# Shaping a minibinder for ATP synthase subunit delta

A tyrosine stands out at this site on ATP synthase subunit delta from Candidatus Kaiserbacteria, with basic residues nearby and a largely nonpolar stretch of helix following it. The starting design is a 66-residue minibinder with three helices. All structures and binding outcomes here are computed predictions, and none comes from an experiment.

Target sequence: MDRLITTYAQLMLAYAPEKVRASMEKRGHGKLWKRTLRKALLLAGKSTARTEPVVILARESDKQKHAENIAKSGGAEARVAIDASIVGGFILQKGFSRIDRSYKTALHTLYKKVTA

Starting binder: MSEKSKELIAAAILSVEPELKEMGIDAEEFAKDFIDYYEKSSSGEHAKEAENYLDILAIIVEKLLQ

Computed backbone of the complex, before any changes:
Amino acid sequence: MDRLITTYAQLMLAYAPEKVRASMEKRGHGKLWKRTLRKALLLAGKSTARTEPVVILARESDKQKHAENIAKSGGAEARVAIDASIVGGFILQKGFSRIDRSYKTALHTLYKKVTA
Amino acid sequence: MSEKSKELIAAAILSVEPELKEMGIDAEEFAKDFIDYYEKSSSGEHAKEAENYLDILAIIVEKLLQ
Repeated sequence: MDRLITTYAQLMLAYAPEKVRASMEKRGHGKLWKRTLRKALLLAGKSTARTEPVVILARESDKQKHAENIAKSGGAEARVAIDASIVGGFILQKGFSRIDRSYKTALHTLYKKVTA
Repeated sequence: MSEKSKELIAAAILSVEPELKEMGIDAEEFAKDFIDYYEKSSSGEHAKEAENYLDILAIIVEKLLQ
């Protein structure tokens, strides 16, 4: 329940509130509107970091290697964070959107395919 | 890390090159980055993670080449 309200509130940070409300009402969740709006206002006051784009790289030198693909994905102005565990490639995180082009994910995707 | 081990890891990754290509991943770049990660991680706090990735790679190769 709290996850549902938080999900709608996060959507209100990214999209027009009236569109989120219409979607909530279509799904039978209209009674959650006031709680969702309150949560969205609280998140908006605290969460400038959540709207800032972040690109995750395995190493600093990978920024130049992937610069064109990062920019095409909308991350040209993204803050860089280093996480060696992704092995290579990049992960772009923009608000609630995540584009994962990491080699860690490729490895796990192949593993799931061969073990399903 | 021995040069033989690097050679074997690279060969294993290149053996699944068609599958990596379907994901838009260059197998030689993958191999280079995997070896770099493994060398830097195998003796630190991420050593279990590095060994797990190697085990996963070995399983992938075994299943795809059968």

That tyrosine is the target's Y103. Each trial places one or more mutations in the template, meaning the best binder so far, and compares the result with it.

## 1. L20R

Is L20R a favourable change for binding? No, it is predicted to be unfavourable, and the template stays.

L20, in the binder's first helix, only grazes the target's L110. With arginine there, the complex has no reliable modelled arrangement. A charge may be hard to accommodate beside this nonpolar surface, or it may disturb the binder's own fold.

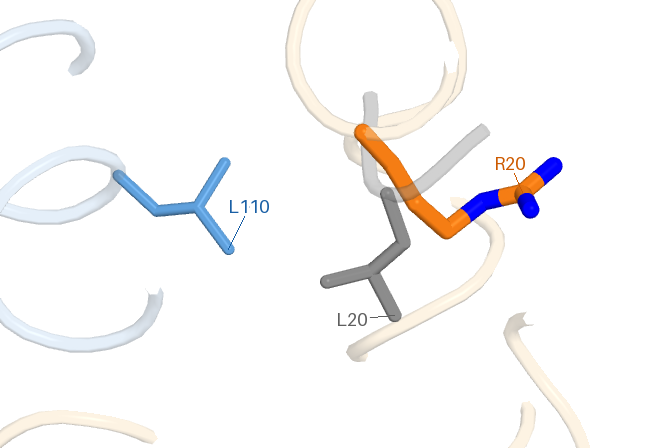
L20R beside the target's L110, with the old side chain gray, the new one orange and target residues blue. Dashes in these pictures mark polar contacts in a single prediction; the discussion ignores those that don't recur across predictions.

## 2. E29D

Imagine a binder that differs from the template only by E29D: how would its affinity compare? It is predicted to be higher, and this becomes the template.

In the second helix, E29 forms a salt bridge with the target's K65. Aspartate keeps that bridge, rests against K65 and Y103, and adds a hydrogen bond to Y103. Being one carbon shorter seems to put the carboxylate where it can serve both partners.

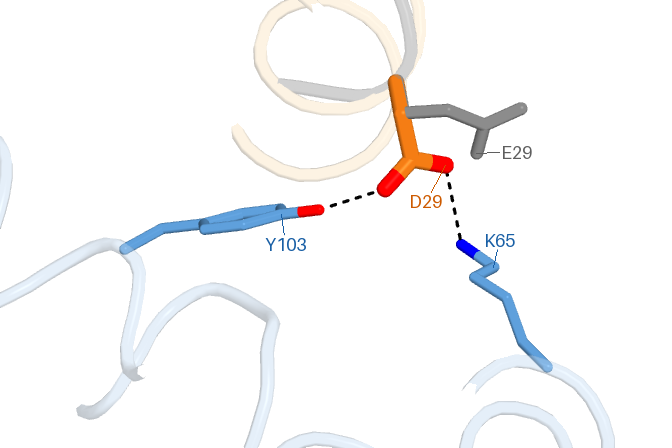
E29D with the target's K65 and Y103.

## 3. I25L

What happens to binding in the I25L variant? It is expected to go down, so I25 stays.

Either side chain at this loop position touches the target's Y103, but with leucine the binder's F30 loses contact with the target's L107. Moving the side chain's branch point may unsettle the neighbouring packing.

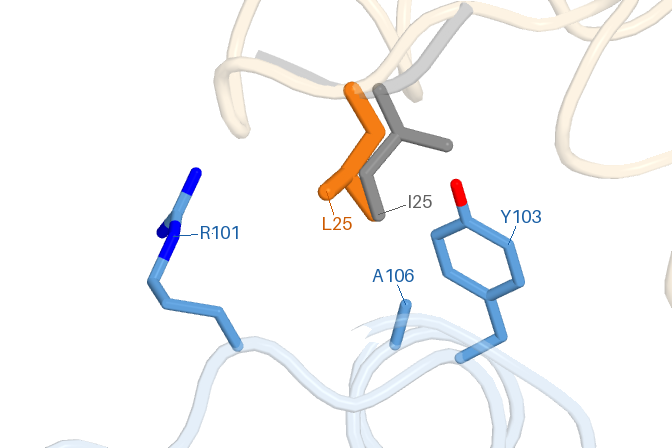
I25L with the target's R101, Y103 and A106.

## 4. I60F

Could I60F help binding? No, the prediction is strongly unfavourable, and the template is unchanged.

From the third helix, I60 lies against the target's L107, L110 and Y111. Phenylalanine keeps L110 and reaches V114 but gives up L107 and Y111. The binder's F34 and L57 pick up L107, while its E49 and L64 lose the target's S85 and V114, respectively. The ring is probably too bulky and shifts how the helices meet.

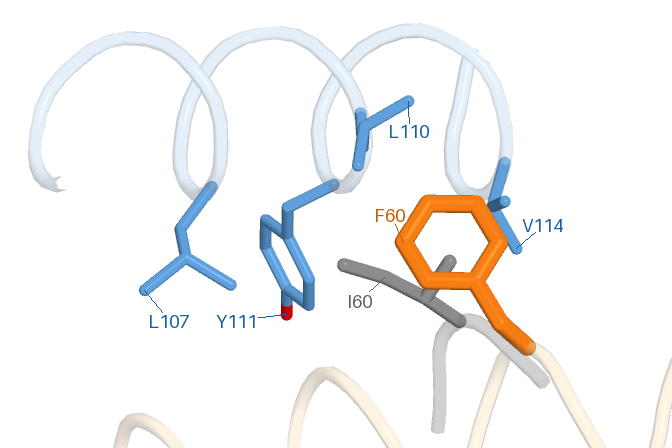
I60F among the target's L107, L110, Y111 and V114.

## 5. D29A+Y37T+I60Y

How would a version carrying D29A+Y37T+I60Y compare? Its predicted affinity is far lower, and it is dropped.

No dependable bound structure emerges. Alanine removes the carboxylate that engages the target's K65 and Y103, and threonine replaces a ring lying across the target's A84, S85 and V87. Tyrosine brings aromatic bulk to binder position 60, as in trial 4. Any or all of these could be responsible.

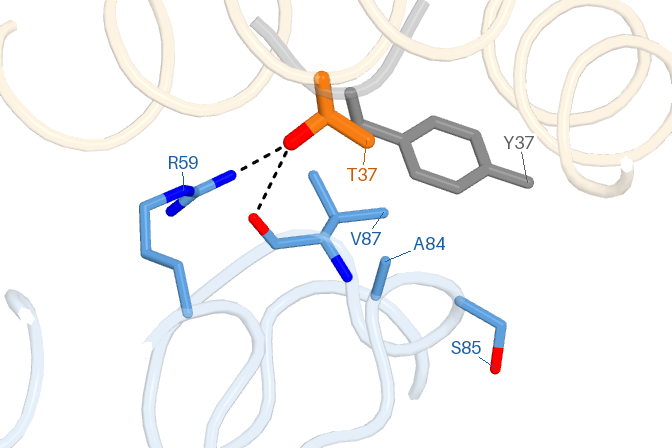
Y37T with the target's R59, A84, S85 and V87.

## 6. D36E

What does D36E do to binding? In the model it stays about level, so the template keeps D36.

Both acids form a salt bridge from the second helix to the target's R59. The longer glutamate also leans against that arginine, and the binder's K40 no longer sits close to its like charge. These adjustments bring no clear benefit, suggesting that either length delivers the charge adequately.

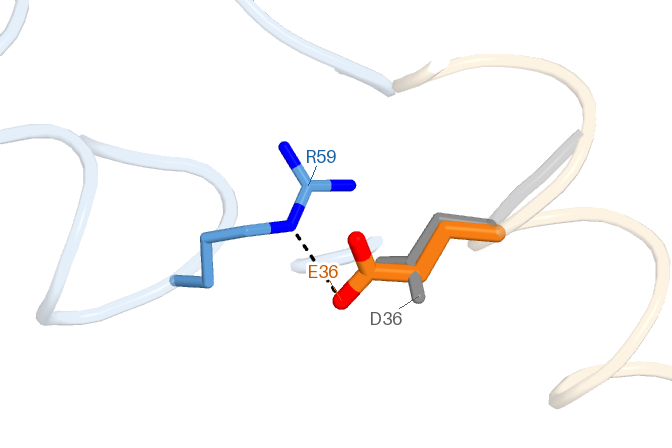
E36 replacing D36 near the target's R59.

## 7. Y53L

Would Y53L favour binding? Yes, it is predicted to, and it enters the template.

Y53, in the third helix, hydrogen-bonds to the backbone of the target's S85 and touches V87, K104 and L107. Leucine retains only L107. The binder's F34 and L57 now reach L107 too, although its I56 loses that contact and its E49 leaves the target's S85. A smaller side chain may let the surrounding surfaces settle together, outweighing the lost hydrogen bond.

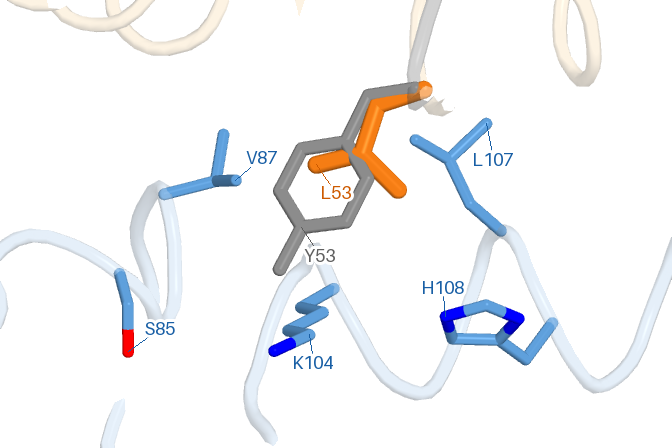
Y53L with the target's S85, V87, K104, L107 and H108.

## 8. Y37F

If Y37F is the only difference, where does affinity land? It is computed to be roughly unchanged, and Y37 remains.

Tyrosine at this second-helix position covers the target's A84 and V87. Phenylalanine covers both and also touches S85. The ring appears to do the work, with little need for the hydroxyl.

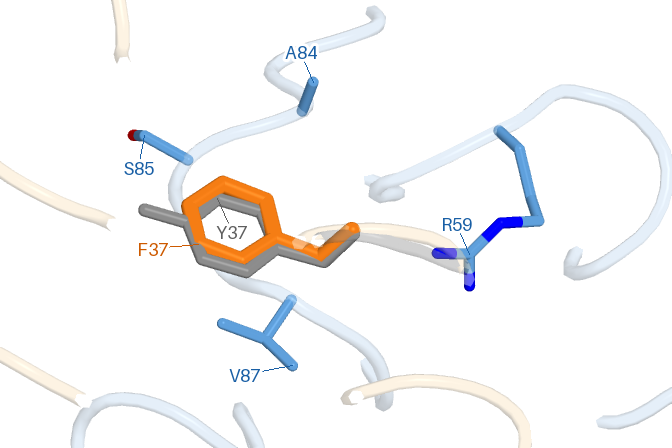
Y37F with the target's R59, A84, S85 and V87.

## 9. V16I

How does binding respond to V16I? It is expected to rise, and the mutation is carried forward.

V16, in the first helix, has no lasting contact with the target. Isoleucine just brushes the target's L110, and the binder's I56 regains the target's L107. The extra carbon may fill space behind the interface, though such light contact does not fully explain the gain.

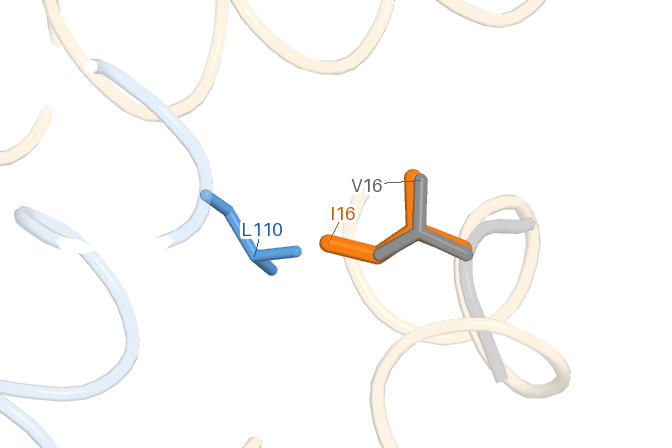
V16I near the target's L110.

## 10. H46Y

Is H46Y good for binding? It is predicted to be neutral, and the template stands.

Neither histidine nor tyrosine at this loop position makes steady contact with the target, which probably explains why the swap matters so little.

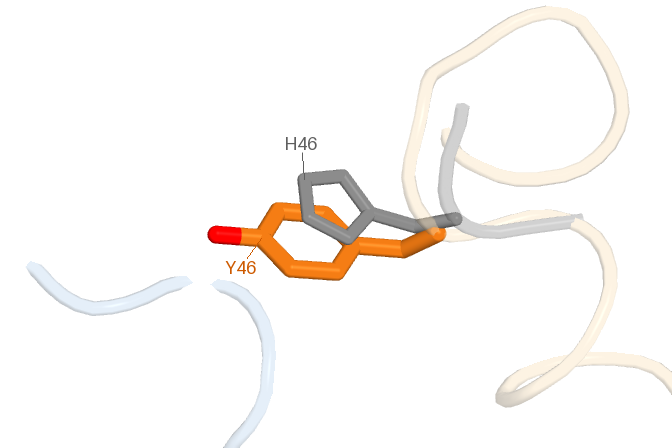
H46Y, with no target residue near enough to be drawn.

## 11. L53N

Suppose the template takes L53N: how does affinity compare? The modelled affinity is comparable, so L53 stays.

Asparagine keeps leucine's contact with the target's L107 and adds a hydrogen bond to H108. The binder's I56 also reaches H108, while its F34 loses the target's L107. Since a polar and a nonpolar residue fare alike, the gain over tyrosine in trial 7 may owe more to size than to hydrophobicity.

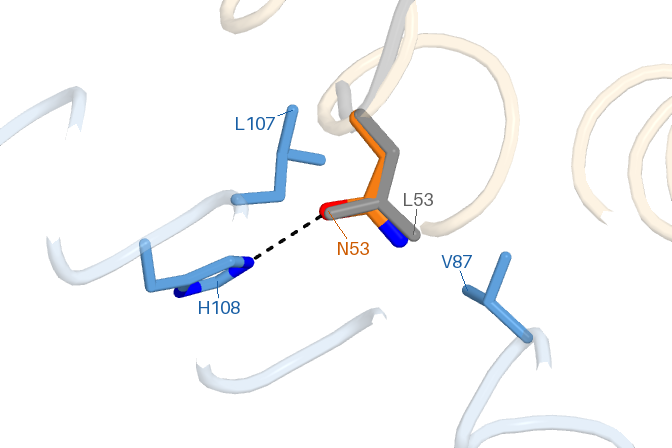
L53N with the target's V87, L107 and H108.

## 12. D29E+D36S+K63M

What becomes of binding with D29E+D36S+K63M? It is predicted to fall sharply, and none of the mutations is kept.

E29 only skims the target's K65 and Y103, without aspartate's salt bridge or hydrogen bond. S36 cannot form a salt bridge with the target's R59, and the binder's D33 loses a backbone hydrogen bond with that arginine. M63 touches the target's V114 as lysine does. The thinned polar network is a plausible cause, but the individual effects cannot be separated.

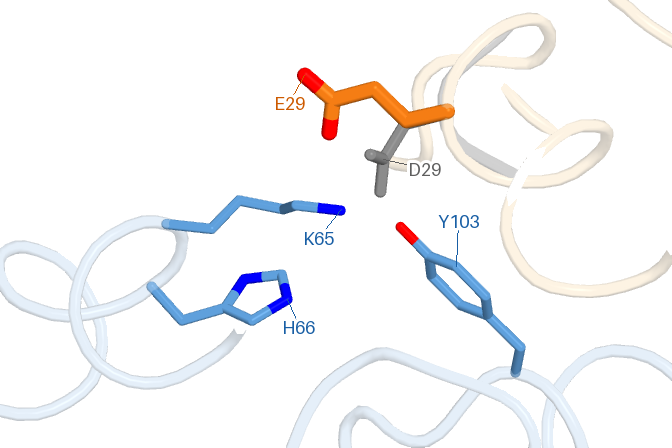
D29E with the target's K65, H66 and Y103.

## 13. E22K+M23L+D29E

Does E22K+M23L+D29E make for better binding? No, it is predicted to be much worse, and the template holds.

In the first helix, K22 puts a positive charge near the target's K113, which glutamate only grazes, although the binder's E19 gains a salt bridge there. L23 keeps methionine's contacts with the target's A106 and L110 but misses T109. E29 again loses its grip on the target's K65 and Y103, and the binder's D33 slips off the target's G88. Repulsion and lost contacts may both contribute.

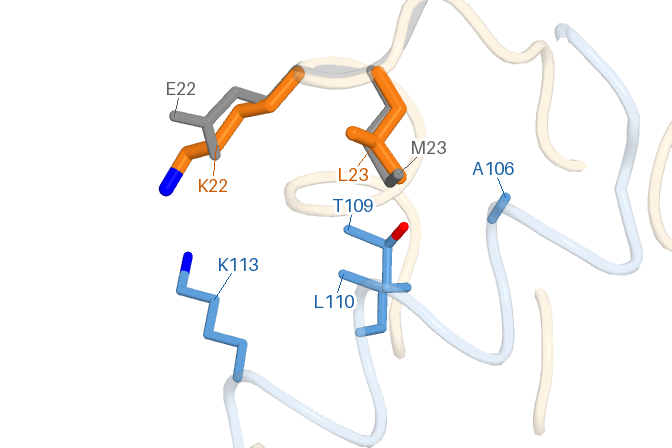
M23L and E22K with the target's A106, T109, L110 and K113.

## 14. S15A+I60V+E62K

Picture the template with S15A+I60V+E62K: how would its affinity compare? It is computed to be higher, and this becomes the template.

Binder positions 15 and 62 have no steady target contact before or after. V60 keeps the target's L110 and Y111 but lets go of L107, as do the binder's F30 and F34, while its L53 gains the target's H108. The contacts do not readily explain the improvement. Valine may fit more easily, or alanine may steady the first helix, but no single mutation can be credited.

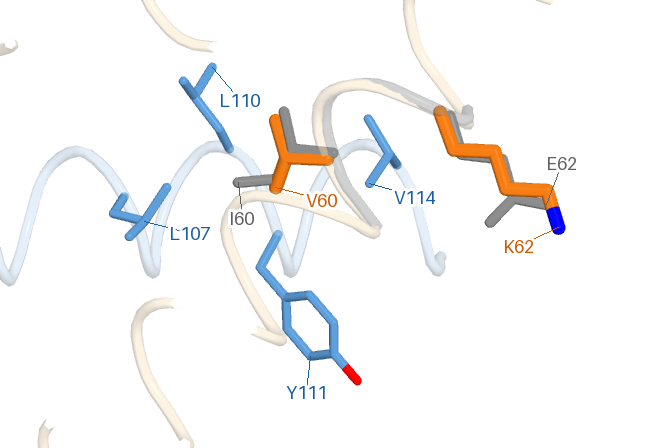
I60V and E62K with the target's L107, L110, Y111 and V114.

## 15. I25L+F30V+K63M

Where does binding go with I25L+F30V+K63M? It is expected to drop steeply, so the template is retained.

L25 and V30 still touch the target's Y103, M63 still meets its V114, and the binder's F34 regains the target's L107. Yet the binder's unmutated D29 loses its salt bridge to the target's K65 and all contact with Y103. Reshaping the nonpolar cluster around the tyrosine may displace this polar anchor. I25L is unfavourable alone in trial 3, but its share here is unknown.

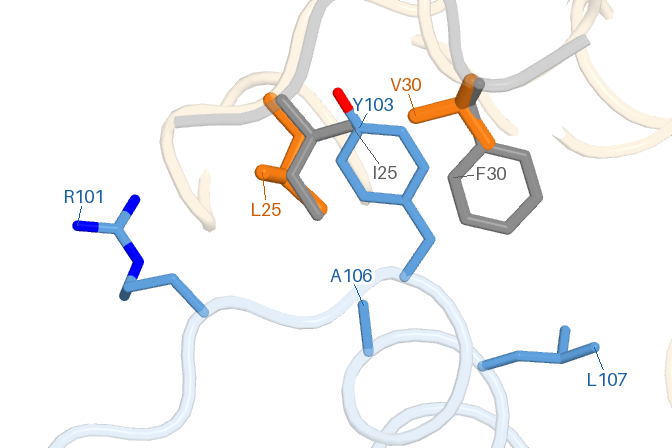
I25L and F30V with the target's R101, Y103, A106 and L107.

## 16. F30L

Is F30L a helpful change? The prediction is neutral, and F30 stays.

Leucine preserves the contact from the second helix to the target's Y103. The binder's F34 gains the target's L107 as its L57 loses it, and its Y37 picks up the target's S85. A sizeable aliphatic side chain seems able to stand in for the ring.

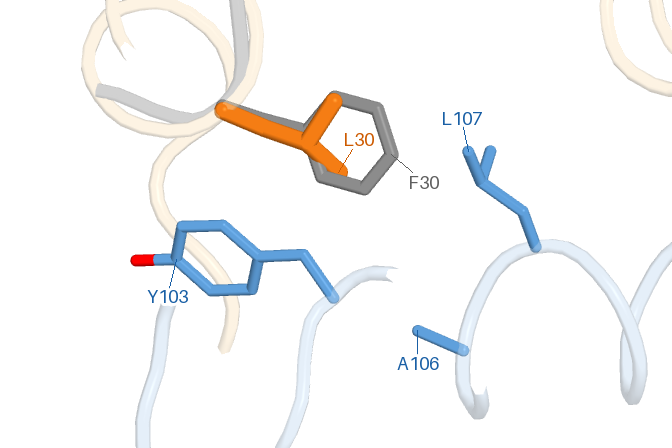
F30L with the target's Y103, A106 and L107.

## What does this target want from a binder?

The best design comes from trial 14 and carries S15A+V16I+E29D+Y53L+I60V+E62K. It is predicted to bind far better than the start, with a confidently modelled interface.

Final binder: MSEKSKELIAAAILAIEPELKEMGIDAEDFAKDFIDYYEKSSSGEHAKEAENLLDILAIVVKKLLQ

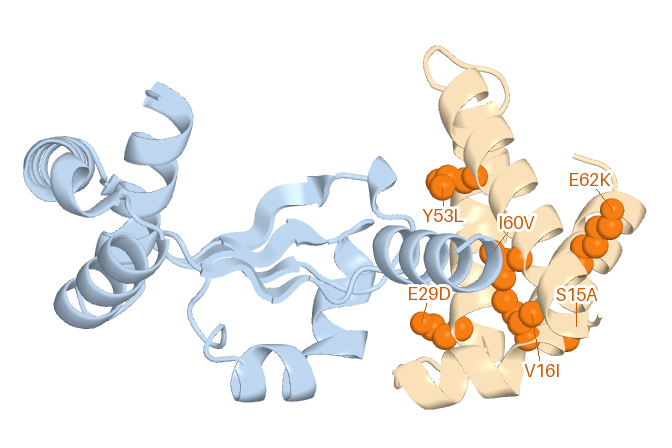
The whole final complex, with the target pale blue, the binder pale orange and side chains that differ from the start as orange spheres.

The predictions favour acids facing the target's K65 and R59: aspartate at binder position 29, D33 between the two, and either acid at 36. Around the target's Y103, they favour isoleucine at binder position 25 and phenylalanine or leucine at 30. The binder's F34 and a ring at 37 cover the target's V87.

Along the target helix from A106 to V114, the modelled interface rests on the binder's M23, I56, L57, I59, V60, K63 and L64, with I16 behind them. Position 53 suits a medium-sized residue, polar or not, and position 60 a compact branched one.

The predictions argue against aromatic bulk at binder position 60, arginine at 20 and leucine at 25. They also disfavour combinations that break the links from the binder's D29 to the target's K65 and Y103.